Changing an antibody against a Corynebacterium regulator, residue by residue

The target is an XRE family transcriptional regulator from Corynebacterium: MMDTISAPRFRVRPGVLDHIMRTRRLQTEEQLAAALGTNVDRLGDMRAGAPVTARMALHIATLQGDGDFIAGYCEPIAA

The starting antibody Fv, with VH and VL each numbered sequentially: VH: DVQLQESGPSLVKPSQTLSLTCSVTGDSIDNNFWSWIRKFPGNRLEYMGYVFLGDIKKYNPSLKSRISITRDTSKNQYYLDLNSVTTEDTATYYCANTNGDYWGQGTLVTVSA VL: DIVLTQSPATLSVTPGNSVSLSCRASQSVSSSLHWYQQKSHESPRLLIKYASTLQSGIPSRFRGRGRGTRFRLSINSVETEDFGMYFCQQFLRSPPTFGGGTKLEIK

Predicted complex (target, then binder):
């Protein structure tokens, strides 16, 4: 399934990934990537502001125990 | 450029529903998280909640089941409904995007018998 | 809820002097702390996002810093247009919350 052409796209807000590591007690980039269902290279791209899908944005919110507070973790990318 | 404008009644009686509209121009309503914020007498600000794409919503728990935020893409508008108001709901109500870049001018709503 | 405590409540300053406004969070908000200005009869205006990122169109005399629980907004050489209310806001945990504000007024 493609999340790309018409789907909203997001950028992870600054500091969010480090906050997740602290609250989930994850010590390494490998552990964080595993928790997000991705790899370390992709995680690095996300830290640098690369777009993420709505599915990833929801996953981030769910990992923090608040699946309906996506706006606190990600911001939409303007069209 | 994006502009937001609140509209609705300025006076509401206790126990009624406060209903406000935010009209958005210069961008599609589908492109942002759209929120309601209110400012009480005494300069206390409260974040009420937001909507994105109609079914992605988050409300302040202090408002519980009293609040509903909805949108109408065809009109490029989103709405606030606040049920069972009391005089403690008297405030200036703002619509804004969640990033805080765009705000309406605010509308004072007084809840009074 | 995360409580944001702003101090001082009122700050009187002569134009040309510099000031620093404080915002303290009851628990860490990482860098998800934003600063707004609100003048009488106007809507809030975003000045700083993520503790230190100056927004487009905001004069460079505004500077934000901080992380975790303690944040400051500095205004170098206050101008007459800077008088008004200043609010900090956290957007890390639901519900988002605002500080009680600092009123910047002419001395």
């Amino acid at each position: 399934m493609m999340d790309t052409i018409s789907a909203p796209r997001f950028r992870v807000r600054p500091g969010v990934l480090d906050h997740i590591m602290r609250t989930r007690r994850l010590q390494t980039e490998e552990q964080l990537a595993a928790a997000l269902g991705t790899n370390v290279d992709r995680l690095g791209d996300m830290r640098a502001g690369a777009p993420v899908t709505a599915r990833m944005a929801l996953h981030i919110a769910t990992l923090q125990g608040d699946g309906d507070f996506i706006a606190g973790y990600c911001e939409p990318i303007a069209a | 450029d994006v502009q937001l404008q609140e509209s609705g009644p300025s006076l509401v009686k206790p126990s009624q529903t406060l209903s406000l509209t935010c009209s958005v121009t210069g961008d599609s309503i589908d492109n942002n998280f759209w929120s309601w914020i209110r400012k009480f007498p005494g300069n206390r600000l409260e974040y009420m909640g937001y909507v994105f794409l109609g079914d992605i919503k988050k409300y302040n728990p202090s408002l519980k089941s009293r609040i509903s935020i909805t949108r109408d893409t065809s009109k490029n508008q989103y709405y606030l409904d606040l049920n069972s108001v009391t005089t403690e709901d008297t405030a200036t109500y703002y619509c804004a995007n969640t990033n805080g870049d765009y705000w309406g001018q605010g509308t004072l709503v007084t809840v009074s018998a | 809820d995360i409580v944001l405590t702003q101090s001082p409540a009122t700050l009187s300053v002569t134009p040309g002097n510099s000031v620093s406004l404080s915002c303290r969070a009851s628990q860490s908000v990482s860098s998800s702390l934003h600063w707004y200005q609100q003048k009488s009869h106007e809507s809030p205006r975003l000045l700083i996002k993520y503790a230190s990122t100056l927004q487009s169109g905001i004069p460079s005399r505004f500077r934000g810093r901080g992380r975790g629980t303690r944040f400051r907004l500095s205004i170098n050489s206050v101008e007459t247009e800077d008088f008004g209310m200043y609010f900090c806001q956290q957007f890390l945990r639901s519900p988002p919350t605002f500080g009680g504000g600092t009123k910047l007024e002419i001395k």

All structures and effects described here come from computation, and none has been measured in an experiment.

What happens with arginine in place of VL Ser94, in CDR-L3?

Prediction: Binding is weaker. Serine rests against the target's Phe69, while the arginine variant cannot be placed reliably on the target. A long, charged side chain may be hard to fit here. The starting design remains the parent, the best design so far and the basis for the next round.

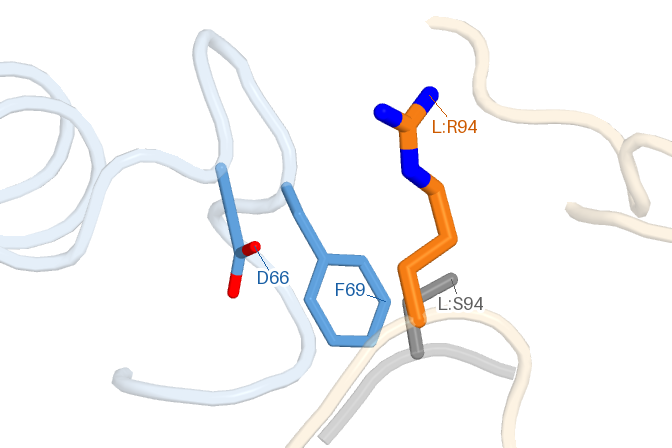
Arginine in place of VL Ser94 near the target's Asp66 and Phe69, with the old side chain gray, the new one orange and target residues blue. Here and below, any dashes link polar atoms that lie close in one sampled model; the discussion ignores those that don't recur across predictions.

How about alanine in place of VL Pro96, in the same loop?

Prediction: Affinity is about the same. Alanine gives up proline's packing against the target's Phe69, while VH Asn99 gains a hydrogen bond to the target's Glu75. The proline contact seems dispensable, or its loss is offset. The parent keeps proline.

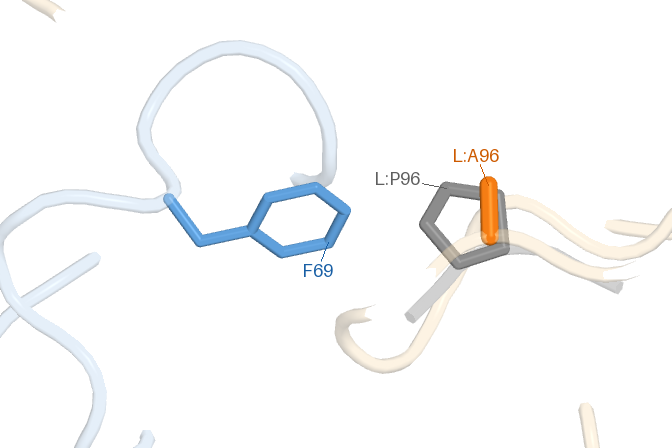
Alanine in place of VL Pro96, with the target's Phe69.

What does serine do in place of VH Phe33, in CDR-H1?

Prediction: Affinity decreases. Phenylalanine lies against a nonpolar patch formed by the target's Phe10, Ile70, Ala71 and Pro76. With serine the binding pose is uncertain, but such a small, polar side chain probably leaves the patch poorly covered. The change is dropped.

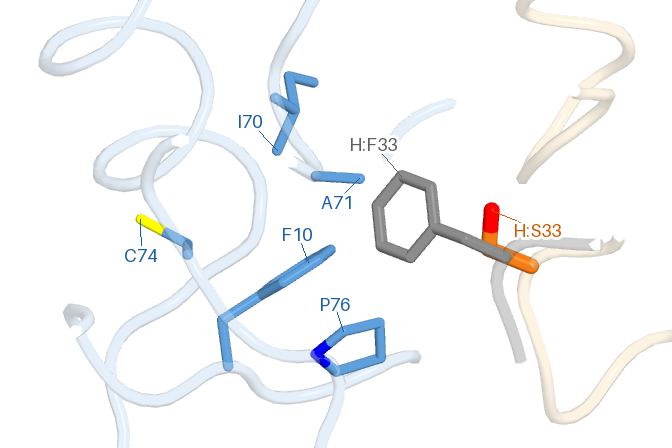
Serine in place of VH Phe33, with the target's Phe10, Ile70, Ala71, Cys74 and Pro76.

And tryptophan in place of VL Arg93, in CDR-L3?

Prediction: Binding is much stronger. Arginine only grazes the target's His19 and Phe69, whereas tryptophan packs against His19, on a helix. Its broad, flat ring plausibly makes a better partner for histidine than a flexible, charged chain does. The gain comes even though VH Lys58 loses its salt bridge to the target's Asp68. This variant becomes the parent.

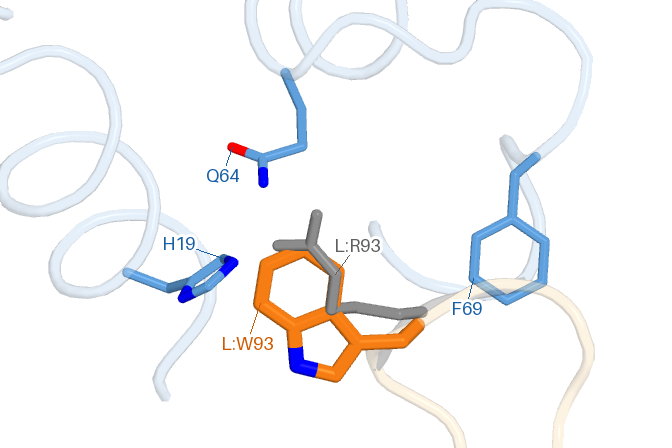
Tryptophan in place of VL Arg93, with the target's His19, Gln64 and Phe69.

What follows from leucine in place of VL Tyr50, in CDR-L2?

Prediction: This variant binds more weakly. Tyrosine hydrogen-bonds to the target's Arg13 and Glu75 and packs against Arg13 and Pro14. Leucine retains only the Pro14 contact, and new packing between VH Phe52 and the target's Pro76 apparently does not compensate. The site seems to need more than hydrophobic bulk, and tyrosine stays.

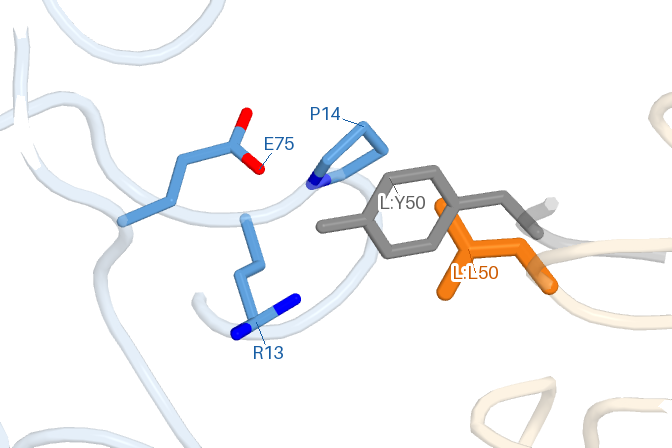
Leucine in place of VL Tyr50, with the target's Arg13, Pro14 and Glu75.

How does aspartate fare in place of VL Ser31, in CDR-L1?

Prediction: It lowers affinity. Serine brushes the target's Pro14 and Gly15, and aspartate brushes only Gly15. So small a difference hardly explains the result, although a charge with no partner could be costly at this edge. Serine is retained.

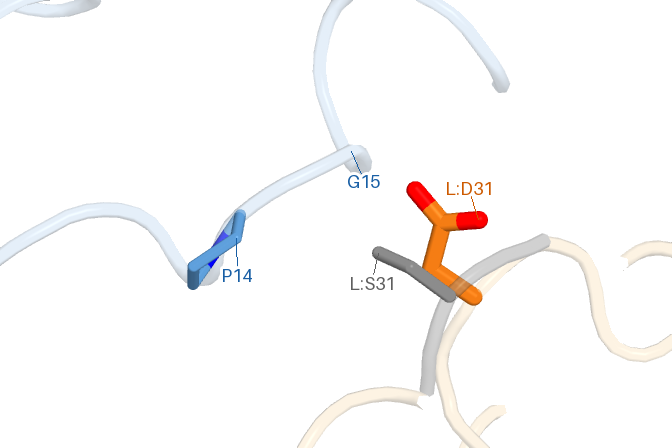
Aspartate in place of VL Ser31, with the target's Pro14 and Gly15.

What about arginine in place of VH Tyr50, in CDR-H2?

Prediction: Binding is far weaker. This tyrosine hydrogen-bonds to the target's backbone at Asp68, Ile70 and Ala71, where a loop enters a helix, and packs against Phe69 and Ala71. The arginine variant has no dependable pose. Arginine can donate hydrogen bonds too, but presumably cannot match the fit of a rigid ring tipped with a hydroxyl. The parent is unchanged.

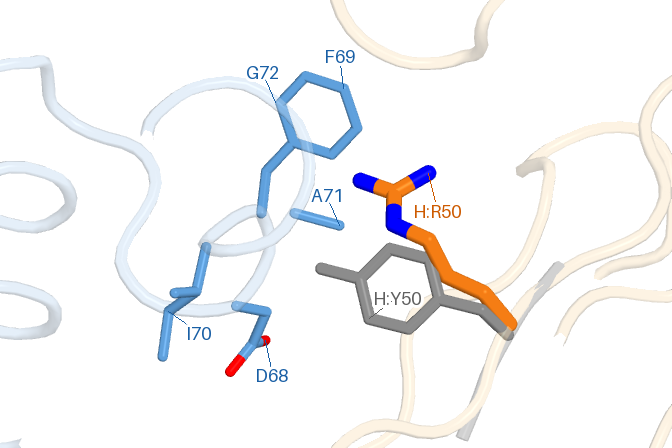
Arginine in place of VH Tyr50, with the variant laid onto the earlier design's pose beside the target's Asp68, Phe69, Ile70, Ala71 and Gly72.

Back in CDR-L2, what does isoleucine do in place of VL Tyr50?

Prediction: Affinity decreases sharply. Tyrosine's bonds to the target's Arg13 and Glu75 vanish, and isoleucine scarcely reaches Pro14. VL Trp93 also loses its packing on the target's His19, although VH Phe52 and VH Asn99 gain contacts with the target's Pro76 and Glu75, respectively. Branching near the backbone may make isoleucine a poorer fit than leucine. The change is discarded.

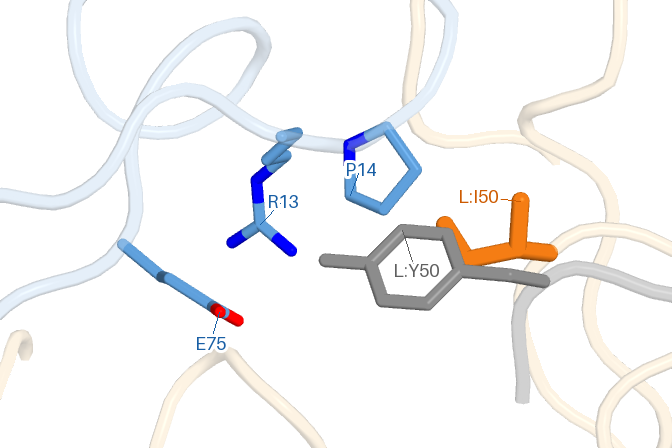
Isoleucine in place of VL Tyr50, with the target's Arg13, Pro14 and Glu75.

What comes of glycine in place of VL Phe91, in CDR-L3?

Prediction: Binding weakens greatly. The phenylalanine ring sits against the target's Phe69, Ala71 and Gly72. Glycine, with no side chain, makes only glancing contact with Phe69 and Gly72, and VH Tyr50 loses its own packing on Phe69. The ring probably both fills space and supports the neighboring contact, and it stays in the parent.

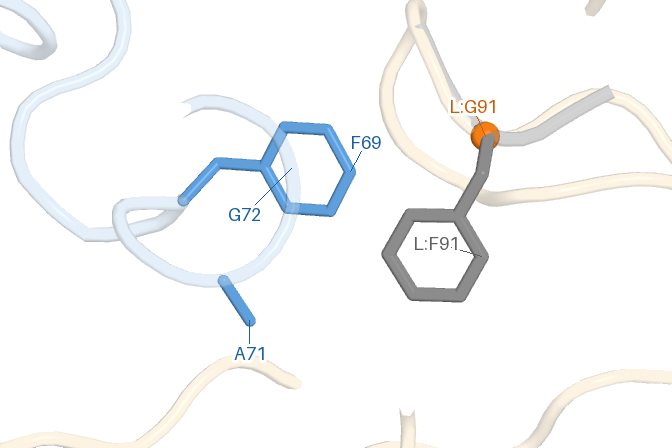
Glycine in place of VL Phe91, with the target's Phe69, Ala71 and Gly72.

How does glutamine perform in place of VL Tyr50?

Prediction: Affinity goes down. Although glutamine can form hydrogen bonds, it makes neither of tyrosine's bonds to the target's Arg13 and Glu75, and just packs against Pro14. Taken with leucine and isoleucine, this suggests that the site favors tyrosine's combination of reach, flat surface and polar tip. Tyrosine remains.

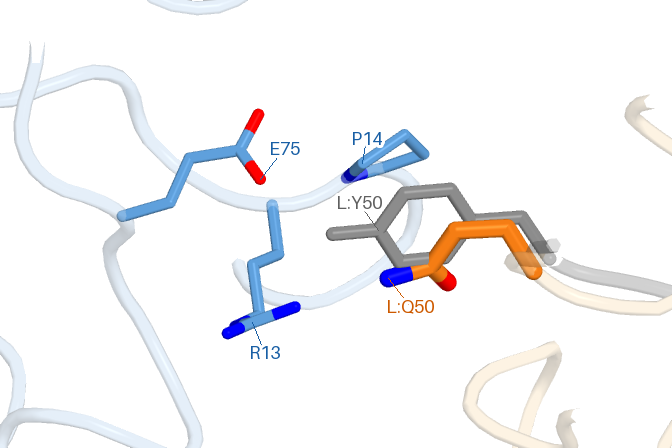
Glutamine in place of VL Tyr50, with the target's Arg13, Pro14 and Glu75.

What is the effect of aspartate in place of VH Thr98, in CDR-H3?

Prediction: There is a large decrease in affinity. Threonine packs against the target's Ala71, while the aspartate variant settles into no clear pose. A likely reason is the cost of taking a charged group out of water to face a methyl group. The parent keeps threonine.

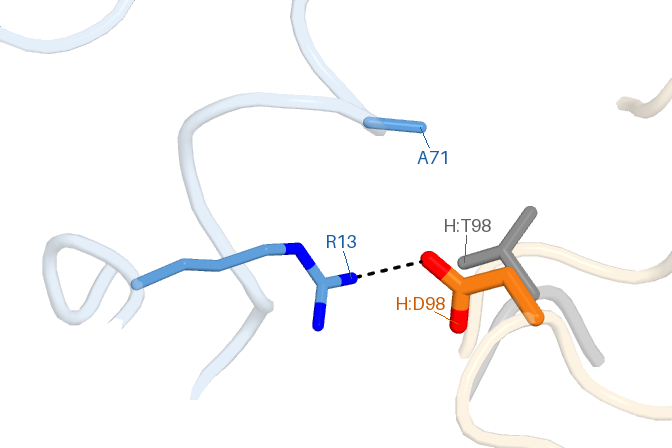
Aspartate in place of VH Thr98, with the target's Arg13 and Ala71.

And glycine in place of VL Ser94?

Prediction: Binding becomes weaker. Serine's packing on the target's Phe69 gives way to faint contact with Asp66 and Phe69, though VH Lys58 recovers its salt bridge to the target's Asp68. Given the arginine result, this position may prefer a small side chain to either a long one or none. Serine stays.

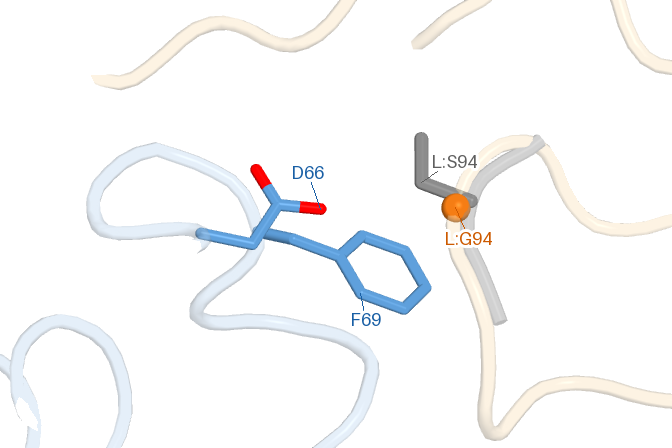
Glycine in place of VL Ser94, with the target's Asp66 and Phe69.

What happens with aspartate in place of VL Leu92, in CDR-L3?

Prediction: Affinity falls steeply. Leucine packs against the target's His19, as does its neighbor VL Trp93. The aspartate variant's placement is too uncertain to read contacts from, but this part of the helix appears to prefer nonpolar cover to a short, acidic side chain. Leucine is kept.

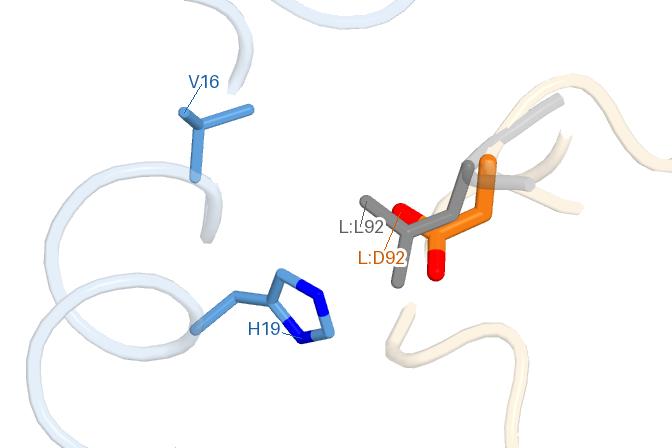
Aspartate in place of VL Leu92, with the target's Val16 and His19.

What about serine in place of VH Leu53, in CDR-H2?

Prediction: Binding is essentially unchanged. Leucine touches the target's Pro8, while serine finds no lasting contact. Elsewhere, VL Arg67 no longer sits close to the like-charged Arg22 of the target. The Pro8 contact may be worth little, or the two effects may cancel. The parent keeps leucine.

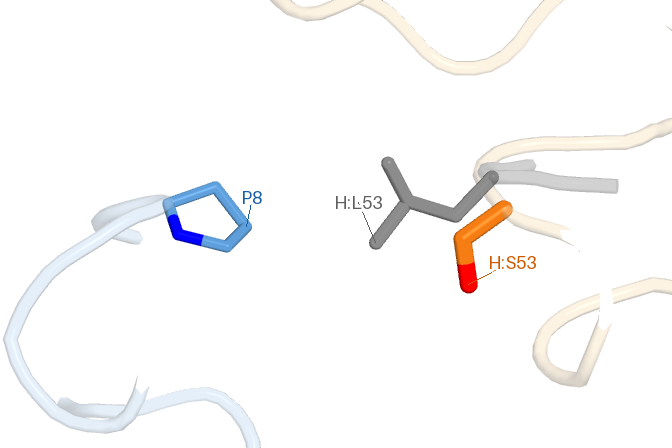
Serine in place of VH Leu53, with the target's Pro8.

Next door, what does phenylalanine do in place of VH Gly54?

Prediction: Affinity increases. Neither residue makes steady contact with the target in this round, so direct packing does not explain the result. VL Arg67 is no longer near the target's Arg22, which may ease repulsion, but VL Tyr50 loses its hydrogen bond to the target's Arg13. The cause stays unclear, and the variant becomes the parent.

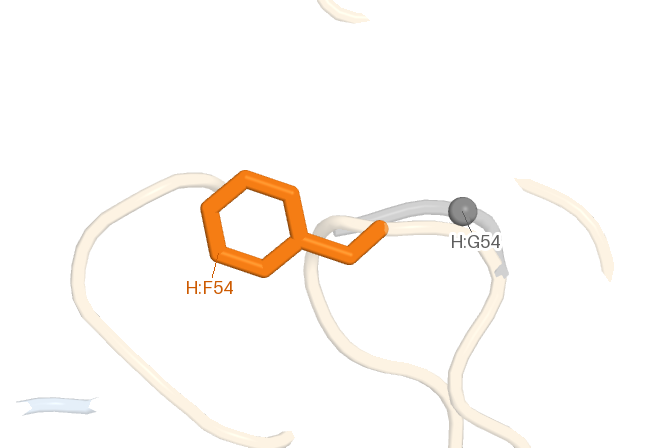
Phenylalanine in place of VH Gly54, with the old binder laid onto the new pose and no target residue close enough to be drawn.

How does phenylalanine fare in place of VH Lys58, also in CDR-H2?

Prediction: Affinity holds roughly level. Phenylalanine gives up lysine's salt bridge to the target's Asp66 but still packs against Asp68 and Phe69. Other contacts trade off: VH Phe54 reaches the target's Ala7, for example, while VH Thr98 leaves the target's Ala71. The positive charge seems optional here, but with no gain the parent keeps lysine.

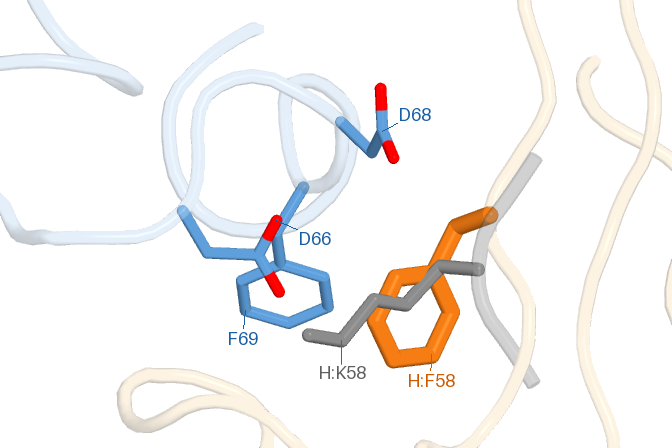
Phenylalanine in place of VH Lys58, with the target's Asp66, Asp68 and Phe69.

What follows from leucine in place of VH Phe33?

Prediction: Binding is stronger. Leucine retains the packing on the target's Phe10 and Pro76 but lets go of Ile70 and Ala71. Meanwhile VH Leu53 and VH Phe54 both meet the target's Ala7, and VH Ile56 shifts from the target's Ile70 to Asp68. Unlike serine, leucine preserves nonpolar cover, and its smaller size may let CDR-H2 settle more favorably. The change is carried forward.

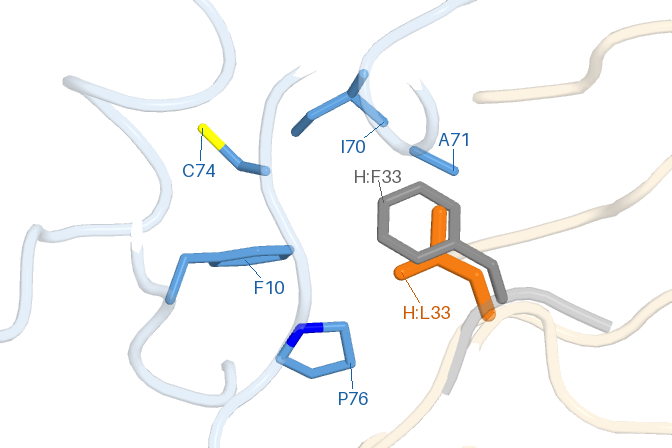
Leucine in place of VH Phe33, with the target's Phe10, Ile70, Ala71, Cys74 and Pro76.

That variant is the best design overall, combining VL Trp93, VH Phe54 and VH Leu33. Its predicted binding is far stronger than that of the starting design, and its interface is modelled with confidence. In this model VH Phe54 packs against the target's Met2, Ile5 and Ala7, and VL Tyr50 again hydrogen-bonds to the target's Arg13.

The final sequence is: VH: DVQLQESGPSLVKPSQTLSLTCSVTGDSIDNNLWSWIRKFPGNRLEYMGYVFLFDIKKYNPSLKSRISITRDTSKNQYYLDLNSVTTEDTATYYCANTNGDYWGQGTLVTVSA VL: DIVLTQSPATLSVTPGNSVSLSCRASQSVSSSLHWYQQKSHESPRLLIKYASTLQSGIPSRFRGRGRGTRFRLSINSVETEDFGMYFCQQFLWSPPTFGGGTKLEIK

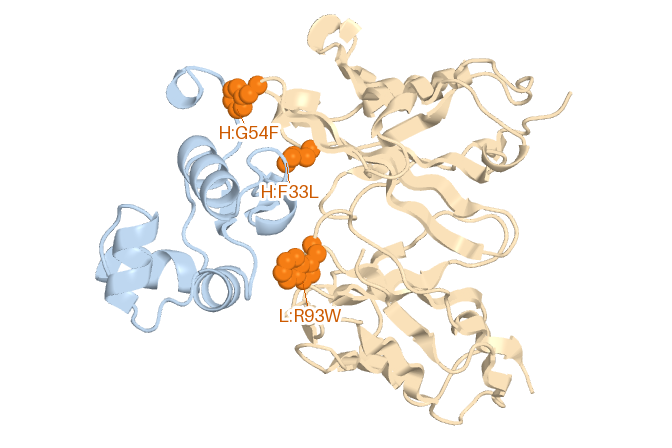
The whole final complex, with the target pale blue, the binder pale orange and the side chains that differ from the start as orange spheres.

For this target, the predictions favor a binder that encloses the stretch from Asp68 to Gly72 with tyrosine at VH 50, a large ring at VL 91 and compact, uncharged side chains at VH 98 and VL 94. They favor tyrosine at VL 50 to link the target's Arg13 and Glu75, and leucine and tryptophan at VL 92 and 93 to cover the target's His19. The target's Phe10 and Pro76 suit a medium-sized hydrophobic residue at VH 33, and phenylalanine is preferred to glycine at VH 54, near the target's N-terminus. VH 53, VH 58 and VL 96 each tolerate the replacement tried.

The predictions argue against introducing aspartate at VH 98, VL 31 or VL 92, or arginine at VH 50 or VL 94. They also disfavor shrinking VH 33 to serine, cutting VL 91 or VL 94 back to glycine, and trading VL Tyr50 for a side chain that cannot reach its polar partners.